Mutating a minibinder against reactive intermediate/imine deaminase

The target was reactive intermediate/imine deaminase: MSTKEIIRSEKAPKAIGPYSVATRFGNLVFTAGQAGLVPETMELAPGGIAAETRQTLNNLINVLEAAGTSFDNALKTTVYLRDMADFAAMNAVYAEFFGATPPARTTIQAAALPKGAAVEIDVVACLES

The starting minibinder had this sequence: SKKERIRKLRARLRRLYQILQALEQEEASGELSPAERKYARSFAAQIKARVKRINARIAALKQ

In silico complex, binder last:
Amino acid sequence: MSTKEIIRSEKAPKAIGPYSVATRFGNLVFTAGQAGLVPETMELAPGGIAAETRQTLNNLINVLEAAGTSFDNALKTTVYLRDMADFAAMNAVYAEFFGATPPARTTIQAAALPKGAAVEIDVVACLES
Amino acid sequence: SKKERIRKLRARLRRLYQILQALEQEEASGELSPAERKYARSFAAQIKARVKRINARIAALKQ
């Protein structure tokens, strides 16, 4: 029987509350939502939706690497936008990070996001079997 | 397989270079504030460091 493991990453924003940046059970990894916080400052990346999306995805790459996996093994992403008008700009940046076999994706507009972020993303990934 | 692993790493390199190109185009636009430009250059440096690490991984797999 698999047991829950807690994943920690020094290269991603530190958790500031009662949550883990990711957990692993069996071959599955679940990340917390990541906003576009710069890990060193805990401030949102300047430059609006494009910069925040890049920083968010870079944070998630670092979390997945700490868990022993990568975006190549991403199964599902969930994208939360503060404003759906940002969809095209978010999507253009998102496309920079995924190749020929992208994960399943849901995108929704949220009433608000932590720290007034423009975007937040979480990921479910697997380990290679 | 080793071949498959190298192929995936090379695909990651191509995506990283696309990110660097996008950042260069944004800087060339003249639309970035000084703070945004400083951030973009710092982010690009992190991407270049990742490129270096991936190239090292590919070289190790070829030994």
């Amino acid at each position: 029987m698999s047991t829950k493991e807690i994943i920690r990453s020094e290269k991603a924003p530190k958790a500031i509350g009662p949550y883990s940046v990711a957990t692993r059970f069996g071959n599955l990894v679940f990340t917390a939502g990541q906003a576009g916080l710069v890990p060193e400052t805990m401030e949102l990346a300047p430059g609006g939706i494009a910069a925040e999306t890049r920083q968010t995805l870079n944070n998630l790459i670092n979390v997945l690497e700490a868990a022993g996996t990568s975006f190549d093994n991403a199964l599902k992403t969930t994208v939360y936008l503060r404003d759906m008008a940002d969809f095209a700009a978010m999507n253009a940046v998102y496309a920079e990070f995924f190749g020929a076999t992208p994960p399943a994706r849901t995108t929704i507009q949220a009433a608000a996001l932590p720290k007034g972020a423009a975007v937040e993303i979480d990921v479910v990934a697997c380990l290679e079997s | 397989s080793k071949k498959e692993r190298i192929r995936k790493l090379r695909a990651r390199l191509r995506r990283l270079y696309q990110i660097l190109q996008a950042l260069e185009q944004e800087e060339a636009s003249g639309e970035l504030s000084p703070a945004e430009r400083k951030y973009a250059r710092s982010f690009a440096a992190q991407i270049k460091a990742r490129v270096k690490r991936i190239n090292a991984r590919i070289a190790a797999l070829k030994q």

All structures and mutation effects described here were inferred from computer predictions, and none was measured.

Trial 1, Lys8→Tyr/Phe43→Val/Arg50→Ala, gave a much poorer predicted binder than the starting design. On the binder's first helix, Lys8 had formed a salt bridge with target Glu128. On its second, Phe43 had rested against target Arg54, Gln55 and Asn58, while Arg50 had hydrogen-bonded to target Asn58 and Asn62 and paired with Glu65. The variant could not be placed reliably on the target. Losing both charges and the ring at 43 probably removed important anchors, but their individual costs could not be separated.

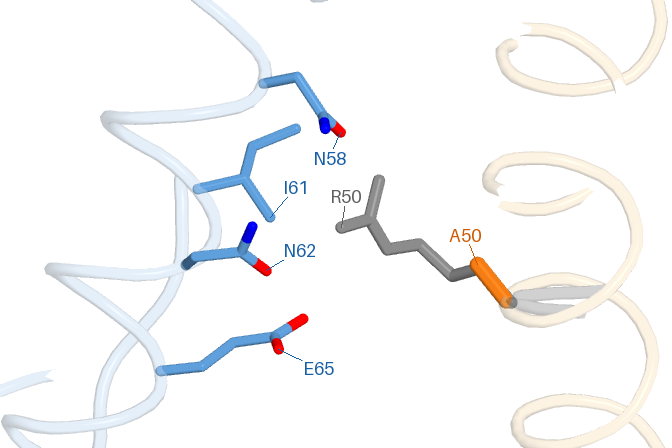
Arg50→Ala is overlaid on the parent's pose, with the old side chain gray, the new one orange, and target Asn58, Ile61, Asn62 and Glu65 blue. Here and below, any dashes link polar atoms that lie close in one sampled model; only those that persist from model to model count as bonds in the text.

Trial 2, Arg15→Asn/Ile19→Leu/Phe43→Trp, was predicted to impair binding severely. In the first helix, Arg15 had paired with target Asp72 and lain along Phe97, Phe98 and Gly99, and Ile19 had touched target Glu96 and Phe97. No dependable bound arrangement emerged. Asparagine lacks arginine's charge and reach, and the other mutations reshaped packing side chains, so any of them could have contributed.

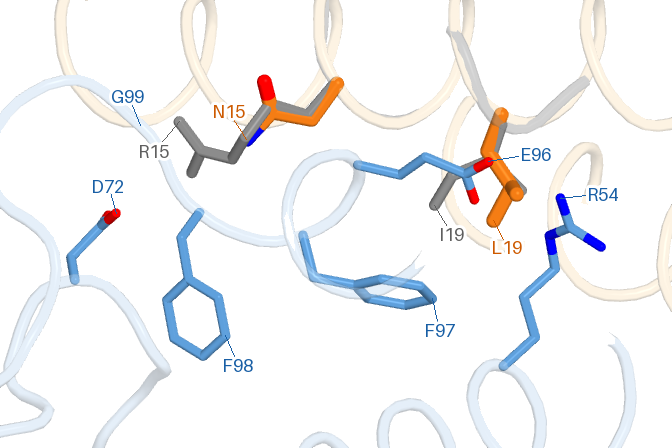
Arg15→Asn/Ile19→Leu is overlaid on the parent's pose near target Asp72, Glu96, Phe97, Phe98 and Gly99.

In trial 3, Arg15→Asn/Glu26→Asp made predicted binding much weaker. Asn15 hydrogen-bonded to the backbone of target Phe97 but gave up arginine's packing and its salt bridge to Asp72. Asp26, farther along the first helix, preserved the bridge to target Arg54. Elsewhere, binder Ile19 lost target Glu96 and binder Arg50 lost target Glu65, suggesting that the shorter side chains disturbed the fit beyond their own sites.

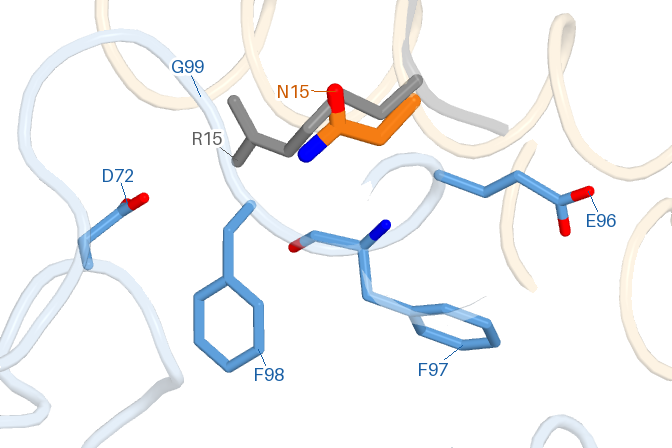
Arg15→Asn is shown with target Asp72, Glu96, Phe97, Phe98 and Gly99.

Trial 4, Leu23→Tyr, produced a far poorer predicted binder. Both side chains packed against target Arg54 from the first helix. Binder Phe43 lost contact with target Gln55, while binder Arg53 gained a salt bridge to target Glu65. The larger ring may have fitted less comfortably, but these contacts did not explain so large a drop.

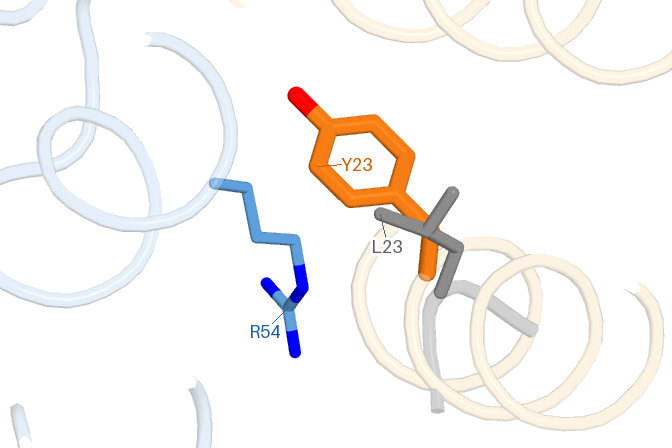
Leu23→Tyr is shown beside target Arg54.

Trial 5, Ala22→Lys, was predicted to improve binding. This first-helix alanine had only grazed target Arg54 and Glu96, whereas lysine lay against Glu96 and formed a salt bridge with it. Binder Arg50 also gained packing against target Ile61, and binder Arg53 paired with target Glu65. A long, positive side chain apparently made use of an acid that alanine could not engage. This variant became the parent sequence.

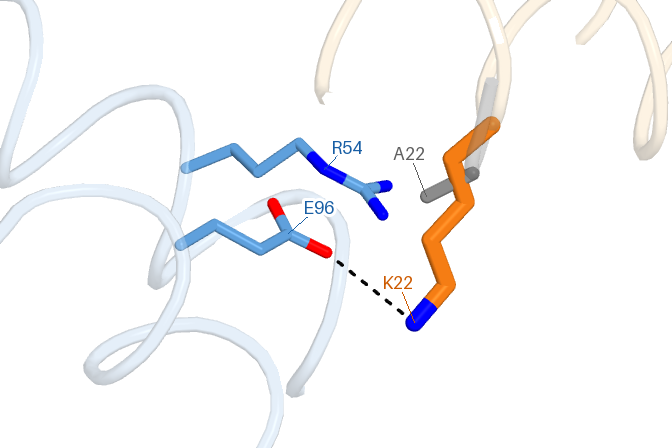
Ala22→Lys is shown with target Arg54 and Glu96.

In trial 6, Phe43→Leu weakened predicted binding. Leucine still met target Arg54 and Asn58 but no longer reached Gln55, and the bridge from binder Lys22 to target Glu96 disappeared. In this parent sequence, the broad aromatic ring seemed to cover the target helix better than a smaller aliphatic group.

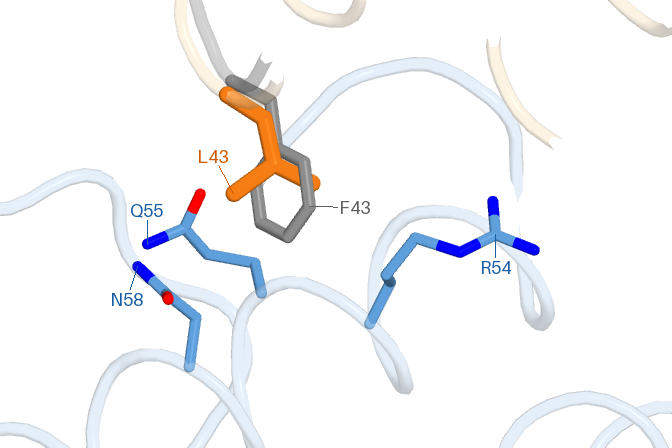
Phe43→Leu is shown against target Arg54, Gln55 and Asn58.

Trial 7, Glu36→Trp, yielded a poorer predicted binder. Glu36, early in the second helix, had nestled against the target loop at Pro46 and Gly47, which tryptophan only brushed. A flexible side chain may have followed this loop more easily than a rigid ring, so added bulk did not mean added contact.

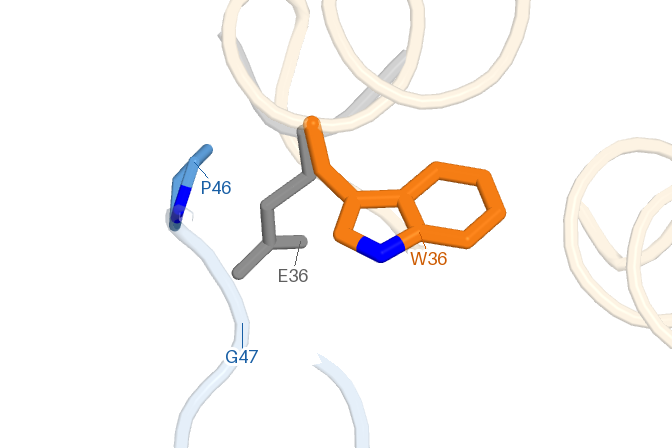
Glu36→Trp is shown beside target Pro46 and Gly47.

With Lys8→Ser/Ile19→Glu/Tyr39→Pro in trial 8, predicted binding was far weaker. Lys8 had by now been making only marginal contact, with target Asp72, but Tyr39 in the second helix had packed against target Val38, Ala45, Pro46 and Gln55 and hydrogen-bonded to Gln55. The variant's position on the target was uncertain. Proline removed that ring and may have distorted the helix, while glutamate at 19 would have put a negative charge beside target Glu96.

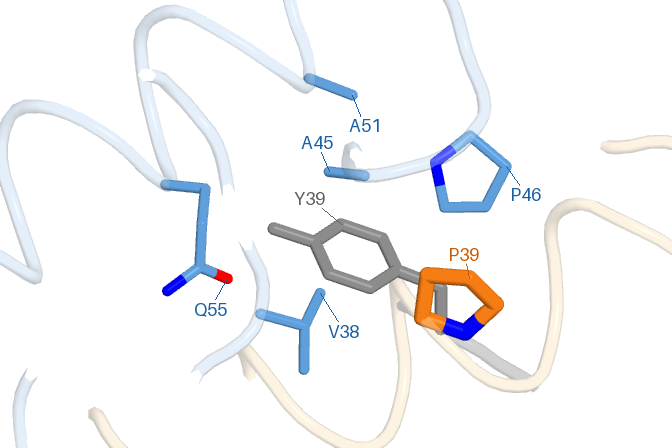
Tyr39→Pro is overlaid on the parent's pose near target Val38, Ala45, Pro46, Ala51 and Gln55.

Trial 9, Leu13→Val/Leu16→Phe, gave a better predicted binder. Neither first-helix leucine had touched the target consistently, and Val13 did not either, but Phe16 reached target Ile61. Covering that hydrophobic side chain was the likelier source of the gain, although neither mutation was tested alone. Both entered the parent sequence.

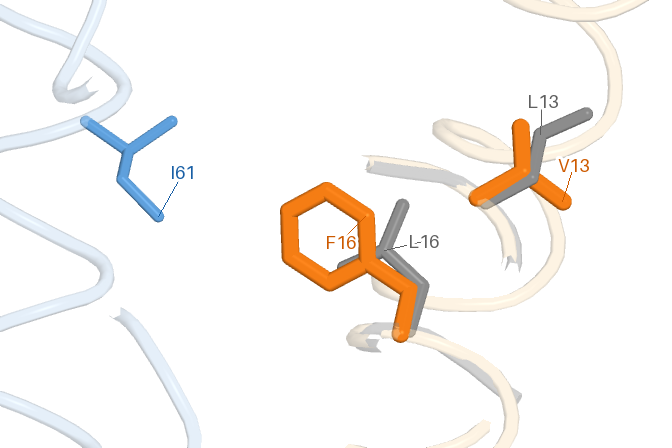
Leu13→Val/Leu16→Phe is shown with target Ile61.

Trial 10, Arg12→Thr/Leu23→Glu/Glu36→Ile, was predicted to impair binding greatly. Arg12 in the first helix had hydrogen-bonded to target Ser70 and formed a salt bridge with Asp72, whereas threonine offered only a hydrogen bond to Asp72. Ile36 kept target Pro46 but lost Gly47. Glu23 exchanged packing on target Arg54 for a salt bridge, and binder Phe16 gained target Phe97. These new contacts apparently did not make up for the losses.

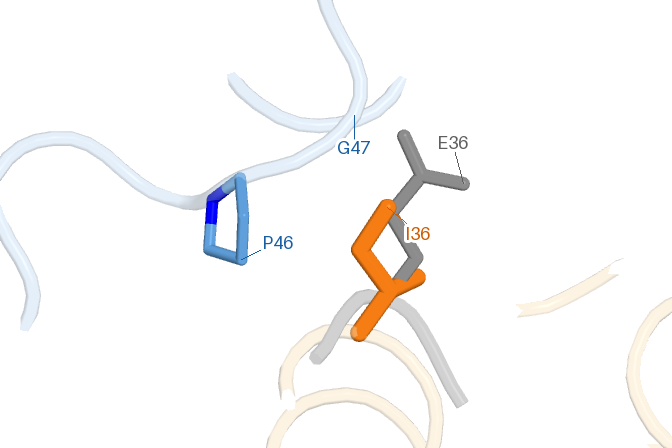
Glu36→Ile is shown beside target Pro46 and Gly47.

In trial 11, Arg12→Tyr/Ile19→Gln made a much poorer predicted binder. Tyr12 merely skimmed target Ile61, Ser70, Phe71 and Asp72, without arginine's hydrogen bond or salt bridge. Gln19 still lay against target Glu96 and Phe97, but binder Leu23 lost target Arg54. Together with trial 10, this suggested that the charge pair at position 12 mattered, though neither trial isolated it.

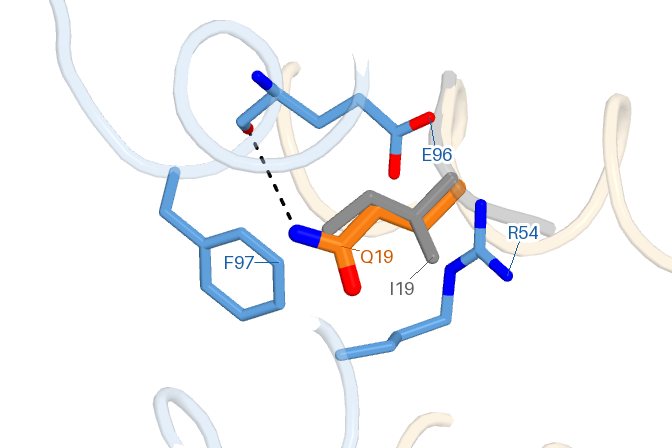
Ile19→Gln is shown with target Arg54, Glu96 and Phe97.

Trial 12, Arg50→Trp, left predicted binding far weaker. Arginine had combined hydrogen bonds to target Asn58 and Asn62, packing against Ile61 and a salt bridge to Glu65. With tryptophan, no trustworthy placement was found. This single mutation showed the position's importance, probably because a neutral, rigid ring could not serve those polar partners.

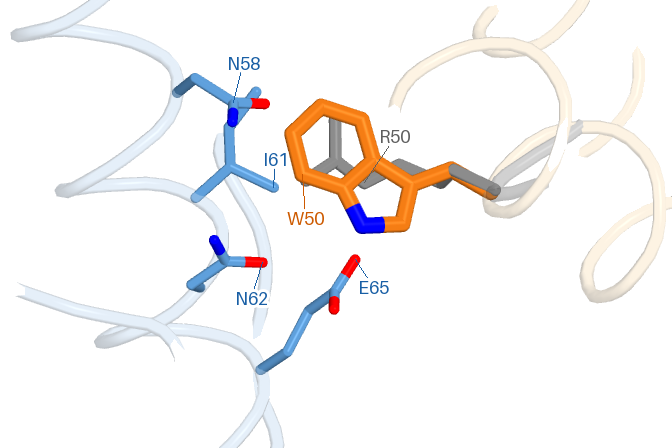
Arg50→Trp is overlaid on the parent's pose near target Asn58, Ile61, Asn62 and Glu65.

Trial 13, Phe16→Lys/Glu36→Thr/Arg50→Gln, was predicted to impair binding. Lys16 hardly met target Ile61, Thr36 retained only target Gly47, and Gln50 kept only the hydrogen bond to target Asn58. Every mutated site thus lost some contact, although glutamine seemed able to do part of arginine's polar work.

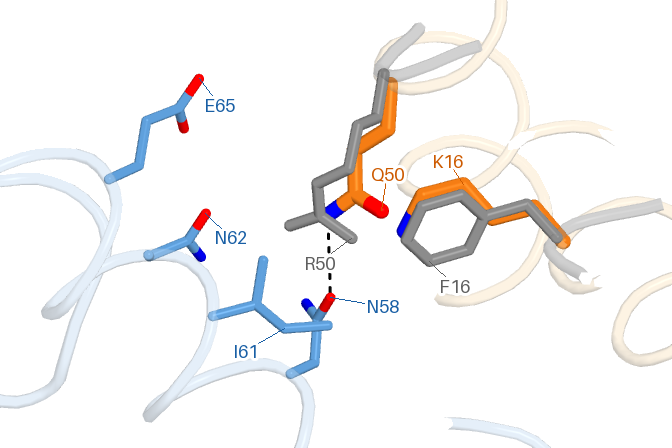
Phe16→Lys/Arg50→Gln is shown with target Asn58, Ile61, Asn62 and Glu65.

In trial 14, Glu24→Ala/Ala35→Gly/Tyr39→Trp made predicted binding stronger. Position 24 had no lasting target contact before or after, and position 35 stayed at the fringe of target Pro46. Trp39 gave up target Val38 but kept Ala45, Pro46 and the hydrogen bond to Gln55, and added packing against Ala51 and Arg54. A wider ring that could still donate a hydrogen bond plausibly helped, though the other mutations may have contributed. All three passed into the parent sequence.

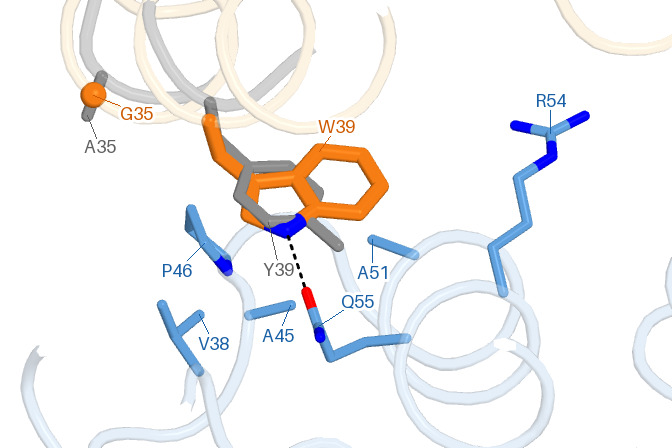
Ala35→Gly/Tyr39→Trp is shown with target Val38, Ala45, Pro46, Ala51, Arg54 and Gln55.

Trial 15, Lys38→Glu, left predicted binding essentially unchanged. Neither residue at this second-helix position engaged the target steadily, which probably explained why reversing the charge mattered so little. The parent sequence kept lysine.

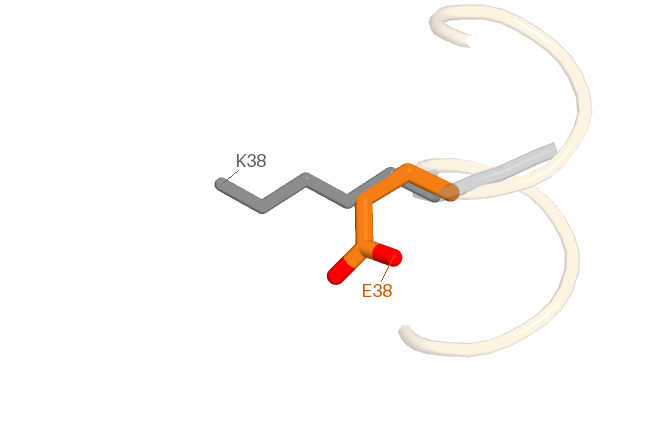
Lys38→Glu is shown with no target residue near enough to draw.

Trial 16, Ala11→Arg/Lys22→Val/Arg50→Lys, resulted in a far poorer predicted binder. Ala11 in the first helix had made no regular target contact, and the variant's own contacts could not be modelled reliably. Valine could not have kept the salt bridge to target Glu96. Lysine at 50 preserved the charge but lacked the branched head with which arginine had bonded to target Asn58 and Asn62. The cost could not be assigned to any one mutation.

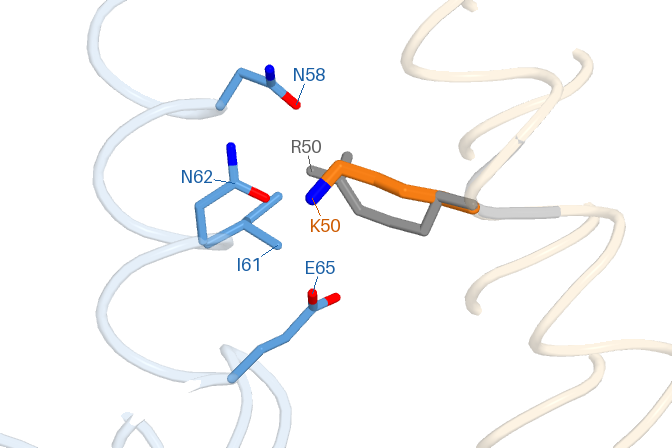
Arg50→Lys is overlaid on the parent's pose near target Asn58, Ile61, Asn62 and Glu65.

In trial 17, Lys2→Arg had no appreciable effect on predicted binding. The exchange conserved the charge at the start of the first helix, where neither side chain held a target contact. It was not carried forward.

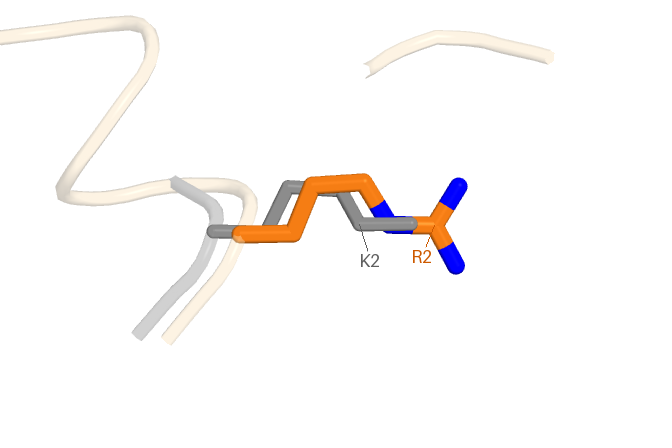
Lys2→Arg is shown with no target residue in drawing range.

Trial 18, Pro34→Glu/Phe43→Leu, gave a comparable predicted binder and was not adopted. Position 34, at the start of the second helix, stayed clear of steady contact, and Leu43 packed against target Arg54 and Asn58 as phenylalanine had. Unlike in trial 6, the parent's Phe43 was not packing against target Gln55, so leucine may have had less to lose. Compensation by Glu34 was also possible.

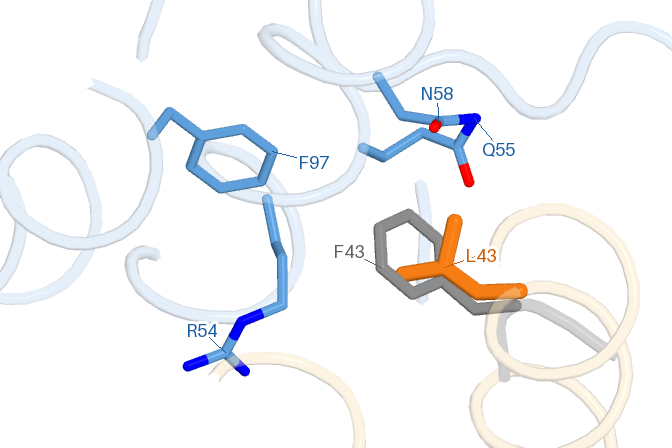
Phe43→Leu is shown with target Arg54, Gln55, Asn58 and Phe97.

With Leu20→Val/Lys38→Glu in trial 19, predicted binding was about the same. Neither position 20 in the first helix nor 38 in the second contacted the target consistently, before or after mutation, and the parent sequence was retained.

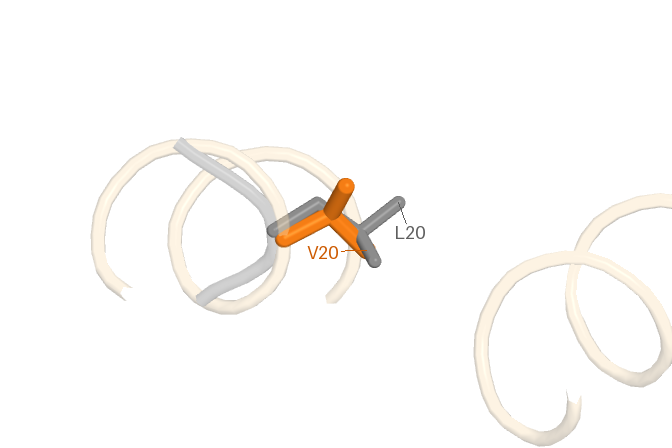
Leu20→Val is shown with no target residue close enough to include.

The best design was the one from trial 14, a far better predicted binder than the start. It carried Leu13→Val/Leu16→Phe/Ala22→Lys/Glu24→Ala/Ala35→Gly/Tyr39→Trp.

Its sequence was: SKKERIRKLRARVRRFYQILQKLAQEEASGELSPGERKWARSFAAQIKARVKRINARIAALKQ

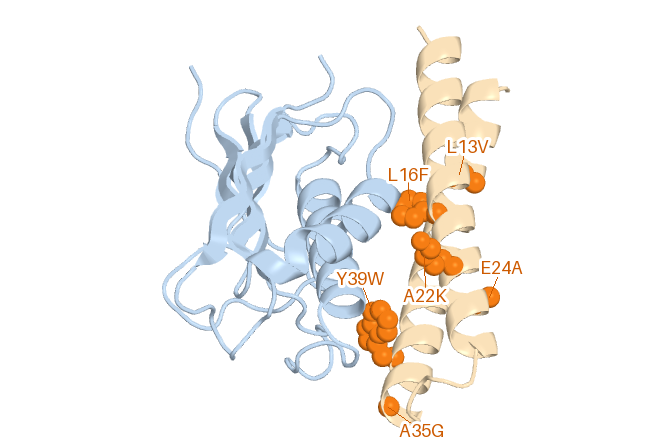
The whole final complex is shown with the target pale blue, the binder pale orange, and side chains that differ from the start as orange spheres.

On the binder's first helix, the predictions favored long, positive side chains facing the target's acids: Arg12 and Arg15 at target Asp72, and Lys22 at target Glu96. Hydrophobic packing accompanied them, with Phe16 on target Ile61, Ile19 on target Glu96 and Phe97, and Leu23 on target Arg54, which also paired with binder Glu26.

On the second helix, they favored arginine at 50 to span target Asn58, Ile61, Asn62 and Glu65, flanked by binder Gln46 bonding to Asn58 and binder Arg53 pairing with Glu65. They also favored a large, hydrogen-bonding aromatic at 39 between the target's Pro46 loop and Gln55, glutamate at 36 along that loop, and a hydrophobic residue at 43, where phenylalanine was safer than leucine.

The clearest things to avoid were tyrosine at 23 and tryptophan at 36 or 50, each predicted to impair binding alone. Replacing Arg12 or Arg15, making position 19 polar, or putting proline at 39 also fared badly, though only in combination with other mutations. Changes away from the interface, at binder positions 2, 20 and 38, made little predicted difference.